Redesigning a minibinder against an RsmI HTH domain-containing protein

The target is an RsmI HTH domain-containing protein from Hyphomicrobiales.

Target sequence: MLAGLPTDRFFFEGFLPPKAAARRGRLTELASIPGTLVFFESPRRLAEMLSDAAGVLGERPGAVARELTKFYETVRRGPLSTLAAHYEGEEEARGEIVVVIGPPGAETEAAAGDAVGERLRIALADLSLKEAVAQVAAETGQPRRKVYARALELTRETP

Starting minibinder: HLLYFSGGRFGRFYFSEDEARELADYFRENGVVSLAQLEILVRALELILRDAREEGAPDAETLEKLARFFKRVYEIMKEDAEAERRQ

Every structure and binding outcome here is a prediction, with no experimental measurement behind it.

Following Y4F/F5E/L66F, the complex shows greatly impaired binding in the model. Binder L66, on helix 3, lies against target F10 and V38. Phenylalanine there keeps F10 but trades V38 for T36, the pose shifts, and binder F70 loses target F12. The ring may be too bulky, though the strand 1 substitutions, which hardly reach the target, could also contribute. The starting design remains the parent.

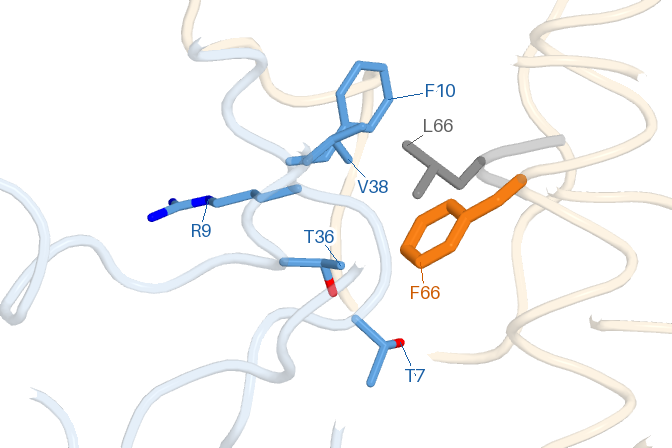
L66F near target F10, T36 and V38, with the old side chain gray, the new one orange and target residues blue. Only one of the repeated predictions is pictured each time, with dashes for its possible hydrogen bonds; the text goes by what most predictions agree on, which may be fewer bonds.

Next comes L3V/F5I/L41F, which is predicted to impair binding severely. Binder L41, on helix 2, sits among target F12, F40 and V98. The larger phenylalanine reaches target F10 and V38 but gives up V98, and the binder moves. Binder V3 only grazes the target and I5 makes no lasting contact. Extra hydrophobic bulk may displace the helix here, and the design is dropped.

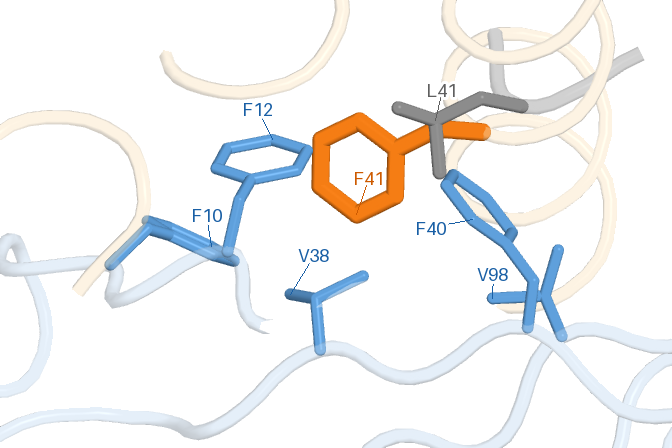
L41F with target F10, F12, V38, F40 and V98.

The modeled complex suggests that Y4M/F15L/L41K loosens binding. Binder K41 forms a salt bridge with target E96 and a hydrogen bond to the I97 backbone, but leaves target F12. In a binder loop, L15 loses the phenylalanine's contacts with target D8 and F10, while M4 stays off the interface. The pose shifts, breaking salt bridges to target E73 and R77. The new polar contacts apparently cannot repay these losses, so the parent stays.

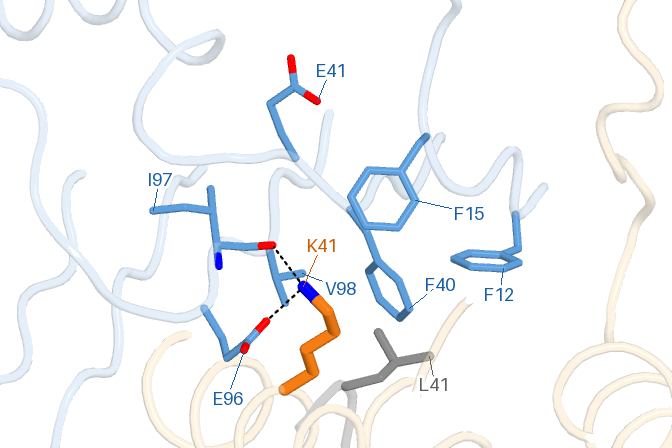
L41K with target F12, F40, E96, I97 and V98.

Versus the parent, F5I/R12P is probably an equally good binder. Neither side chain at binder position 5 holds a steady contact in this pose. Proline in strand 2 touches target R9, which the arginine did not, but brings no evident benefit. Neither substitution is kept.

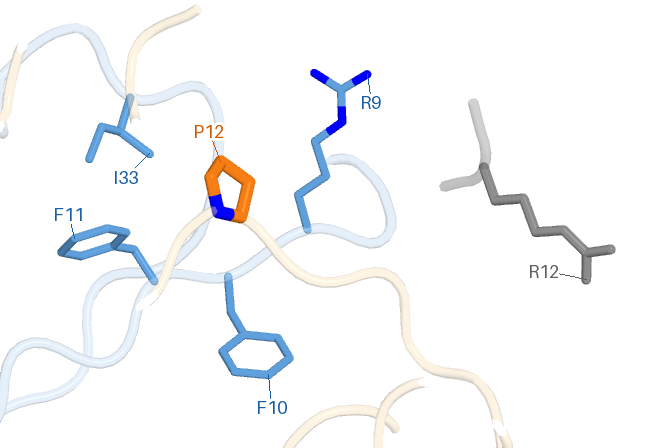
R12P near target R9, F10 and F11, with the old binder laid onto the new pose.

With I48Y/E61F, binding is expected to fall sharply. No reliable pose emerges, so the new contacts are unknown. In the parent, binder I48 on helix 2 nestles among target A63, A65, V75 and V100, while binder E61 has no steady partner. A tyrosine may be too large for that aliphatic patch, though it is not tested alone. The parent is unchanged.

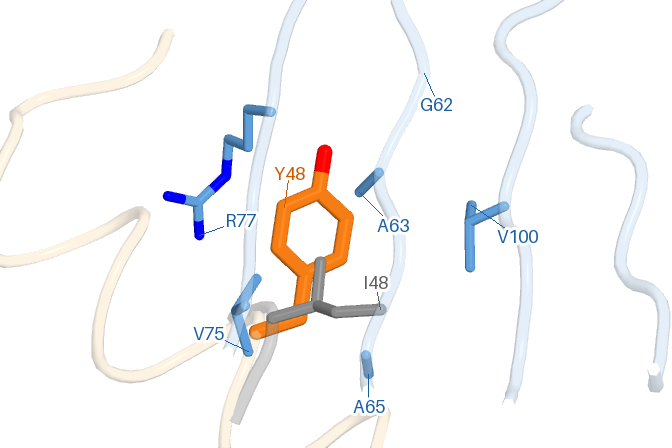
I48Y with target A63, A65, V75 and V100.

Following R9V/G11A/F13L, the complex shows improved predicted binding. This stretch, strand 2 and the loop after it, previously did little more than brush target D8. Now binder V9, A11 and L13 make backbone-to-backbone hydrogen bonds with target F12, F10 and D8, respectively, the pattern of paired beta strands. L13 also rests against target D8, R9 and F10, and the shifted pose brings binder F5 onto target F11 and R26. Valine favors strands and alanine is less flexible than glycine, which may help the pairing, but no single substitution can be credited. This design becomes the parent.

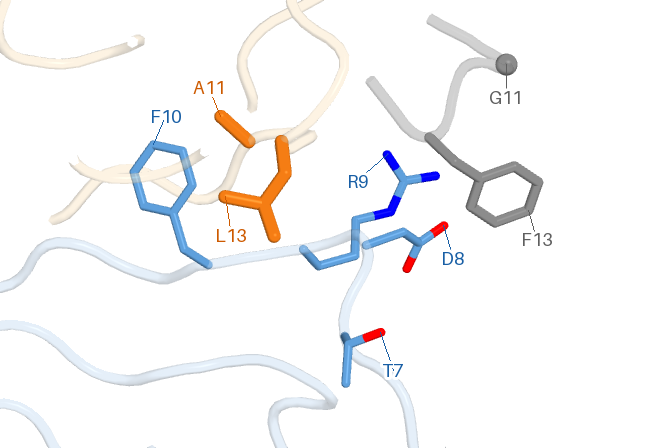
F13L and G11A beside target D8, R9 and F10, with the old binder laid onto the new pose.

The model for F27Y/I48E points to heavily impaired binding, and it yields no trustworthy pose. In the parent, binder F27 on helix 1 touches target F12, and I48 covers target A63, A65 and V75. Both substitutions put polar groups at nonpolar contacts, and burying a glutamate's charge is likely to be especially costly. Both are discarded.

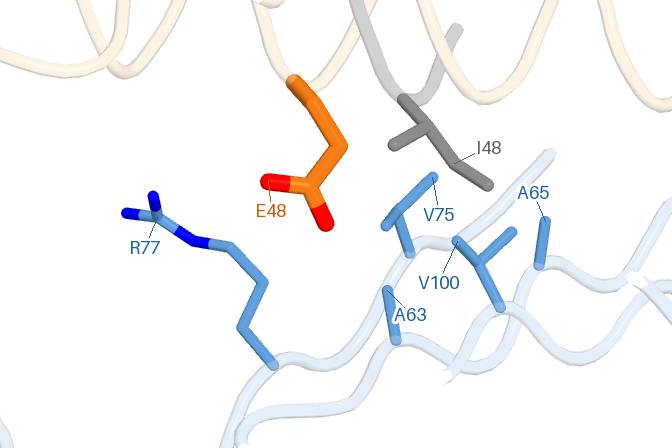
I48E with target A63, A65, V75 and V100.

The modeled complex suggests that F5R/R12K does not appreciably change binding. Binder F5 spans target F11, R26, E29 and L30, whereas arginine keeps only F11. Lysine at binder position 12 leaves a positive charge near target R9, just as arginine did. The broad reach of F5 seems dispensable, and the parent stays.

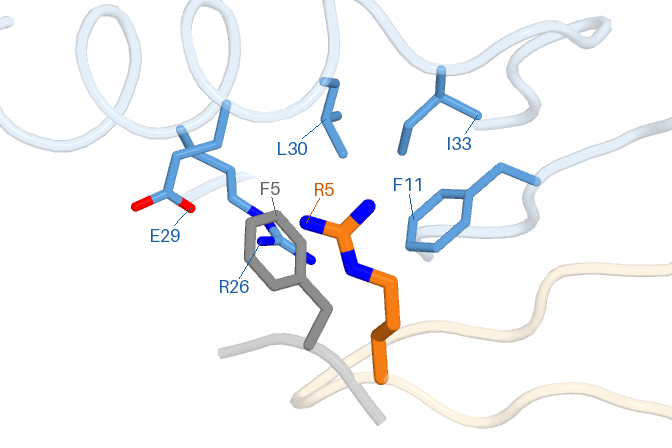
F5R with target F11, R26, E29 and L30.

Versus the parent, F10L/I40R is probably the stronger binder. Leucine in strand 2 holds on to target R9 and F11 while releasing target F10, I33 and P34. On helix 2, binder I40 merely leaned on target E96, but arginine keeps that contact and adds salt bridges to target E67 and E96. A positive charge among glutamates is a plausible source of the gain, although the substitutions are not separated. Both go into the new parent.

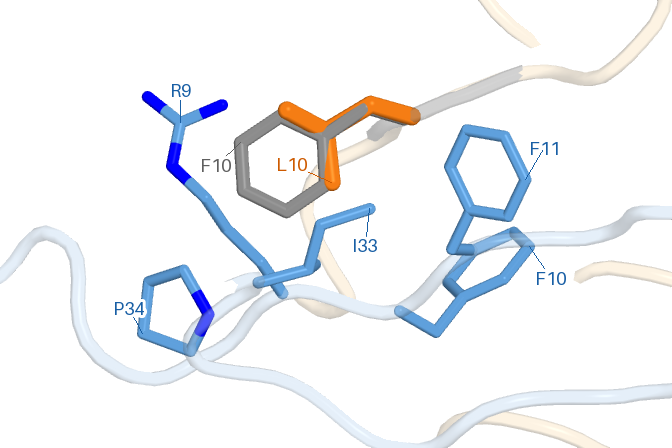
F10L with target R9, F10, F11, I33 and P34.

Once R40K/L47Y/I48H is introduced, binding is expected to drop far below the parent's. The complex cannot be placed with confidence. All these binder positions lie on helix 2, where R40 pairs with target E67 and E96, L47 meets target E73, and I48 covers the aliphatic patch. Lysine preserves the charge, so suspicion falls more on the rings, particularly histidine, which like tyrosine and glutamate brings polarity to position 48. The design is set aside.

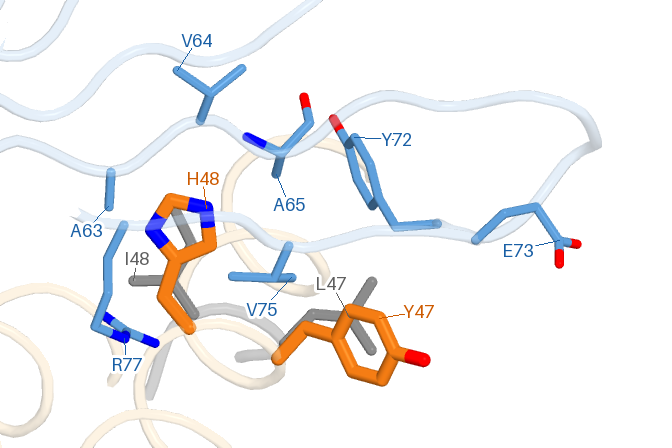
I48H and L47Y with target A63, A65, E73 and V75.

Following F5I/L47A/F69I, the modeled complex shows improved binding. Each side chain shrinks yet keeps a foothold. Binder I5 retains target F11 and the backbone hydrogen bond to R26, A47 still meets target E73, and I69 on helix 3 still meets target F10. Elsewhere, binder R40 takes over the E73 salt bridge from binder R43 and hydrogen-bonds to the target A65 backbone, while binder F15 gains target F10. Less bulk may let the binder settle more comfortably. All three substitutions are carried forward.

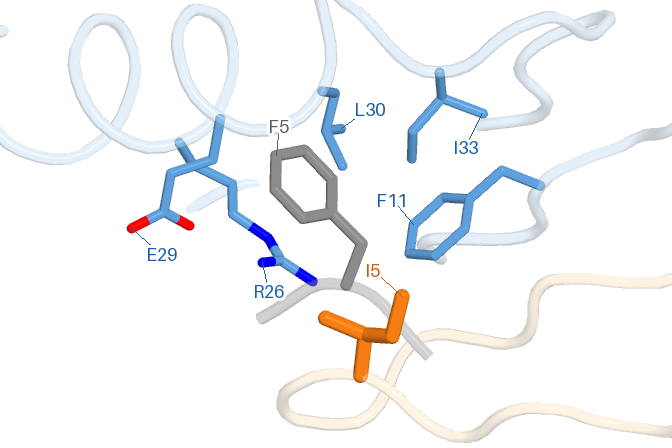
F5I with target F11, R26, E29, L30 and I33.

A11V/E54Q/A57M appears in the model to impair binding. Binder V11 keeps the alanine's contacts with target F10. Binder Q54, previously a noncontacting glutamate, gains a backbone hydrogen bond with target R145, and loop residue M57 reaches target R77 and P143. Meanwhile binder F15, D51 and L66 lose their close contacts with target F10, R77 and T36, respectively. Gains at the rim may come at the expense of the existing fit, and the parent is retained.

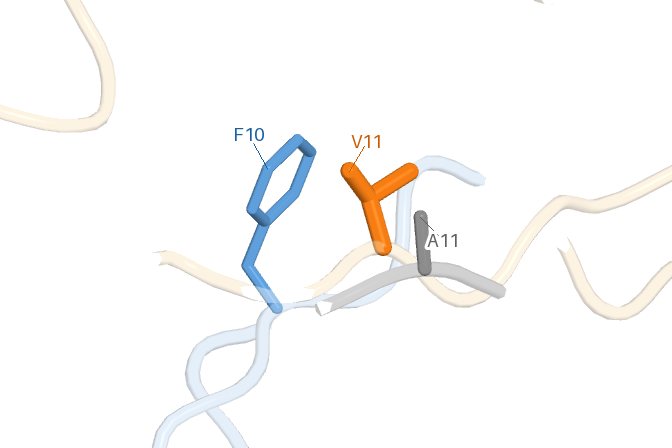
A11V beside target F10.

The modeled complex suggests that V9I/L13F/D51N loosens binding. Binder I9 and F13 no longer make the backbone hydrogen bonds to target F12 and D8, and binder I5 loses its hold on target F11 and R26. On helix 2, N51 turns the salt bridge with target R77 into a hydrogen bond. Larger side chains may be disrupting the strand pairing, perhaps compounded by the lost charge. None of these is kept.

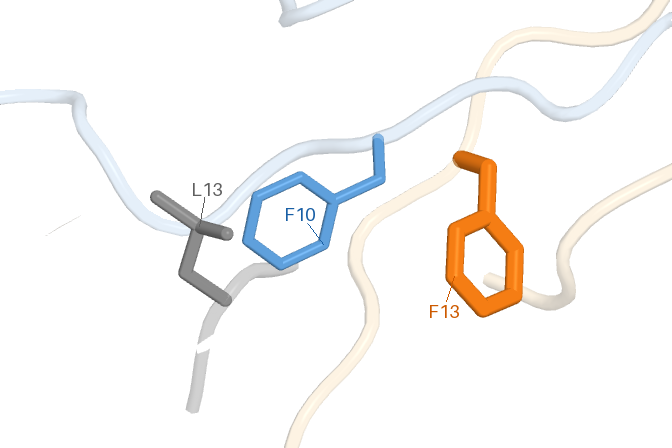
L13F near target F10, with the old binder laid onto the new pose.

Versus the parent, Y14L/D51Q is predicted to bind about equally well. Binder loop position 14 only skims target D8 with either side chain. Binder Q51 gives up the salt bridge but still lies against target V75 and R77, which suggests that the charge is not essential. The parent stays.

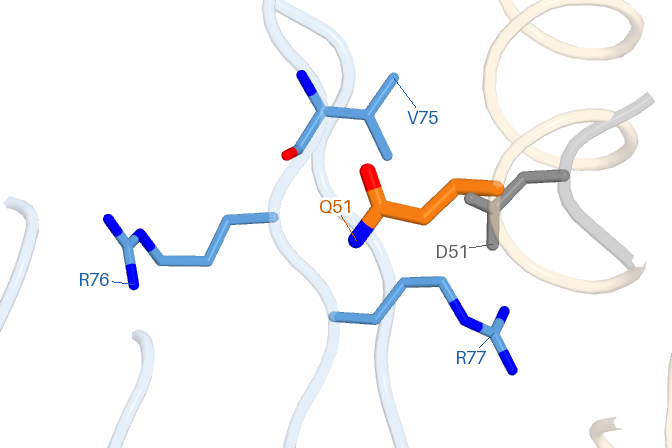
D51Q with target V75, R76 and R77.

With D51Q/E55Q/L66F, binding is expected to decrease steeply. Binder Q51 now contacts target V75 without R77, and Q55 loses a faint contact with target K146. Binder F66 touches target F10 and T36, as leucine does. The contacts alone do not explain so large a drop. D51Q was tolerated before, whereas L66F has now appeared in two much poorer designs, making it a suspect, along with the removal of neighboring negative charges together. The design is dropped.

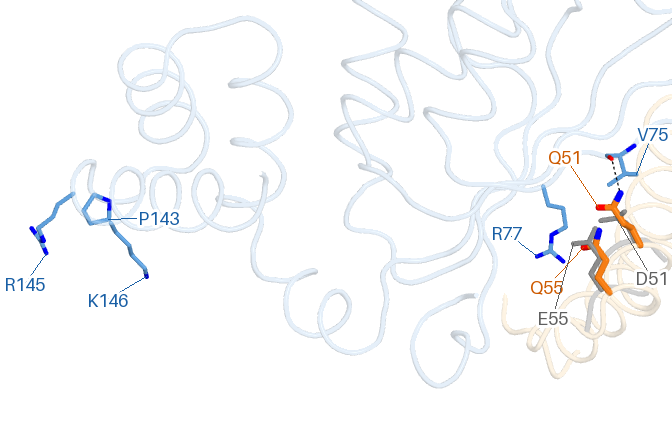
D51Q and E55Q with target V75, R77 and K146.

Following L10T/F15V/L66Q, the complex shows far weaker predicted binding. Binder T10 loses target R9 and only grazes F11. Binder V15 and Q66 both leave target F10, although Q66 hydrogen-bonds to target T36. Stripping nonpolar cover from these aromatic rings probably costs more than the hydrogen bond returns, so the parent stands.

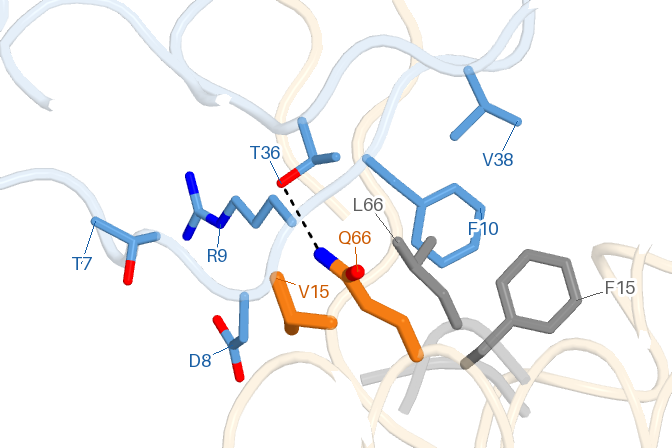
L66Q and F15V with target D8, F10 and T36.

The best design overall carries F5I/R9V/F10L/G11A/F13L/I40R/L47A/F69I. It is predicted to bind far better than the start, with a confidently modeled interface.

Final sequence: HLLYISGGVLARLYFSEDEARELADYFRENGVVSLAQLERLVRALEAILRDAREEGAPDAETLEKLARIFKRVYEIMKEDAEAERRQ

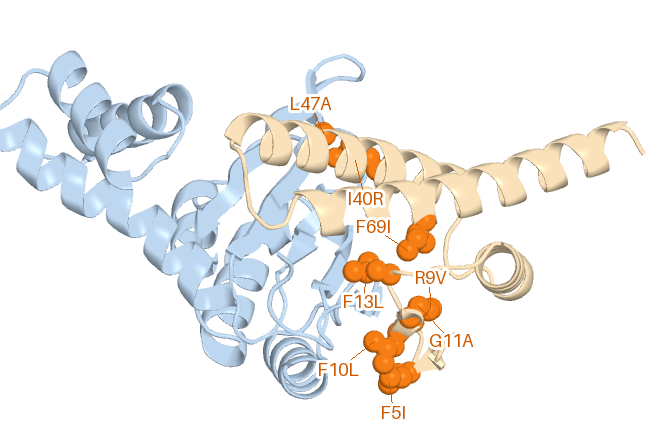
The whole final complex, with the target pale blue, the binder pale orange and side chains that differ from the start as orange spheres.

The predictions favor a binder that pairs its backbone with target D8, F10 and F12, using modest nonpolar residues such as V9, A11 and L13. They also favor hydrophobic cover on the target's rings: binder F15, L66, I69 and F70 on target F10, binder I5 and L10 on target F11, and binder F27, V33, L41 and F70 on target F12. On helix 2, the preferred residues are leucine at 41, isoleucine at 48 against target A63, A65 and V75, and arginine at 40 among the target's glutamates, with alanine sufficient at 47. Binder position 51, beside target V75 and R77, accepts aspartate or glutamine, and positions 5, 12 and 14 appear tolerant.

What the predictions disfavor is aromatic bulk or polar side chains at binder positions 41, 48 and 66, and larger residues along the paired strand. Since substitutions were always made in groups, these preferences are inferences from recurring patterns.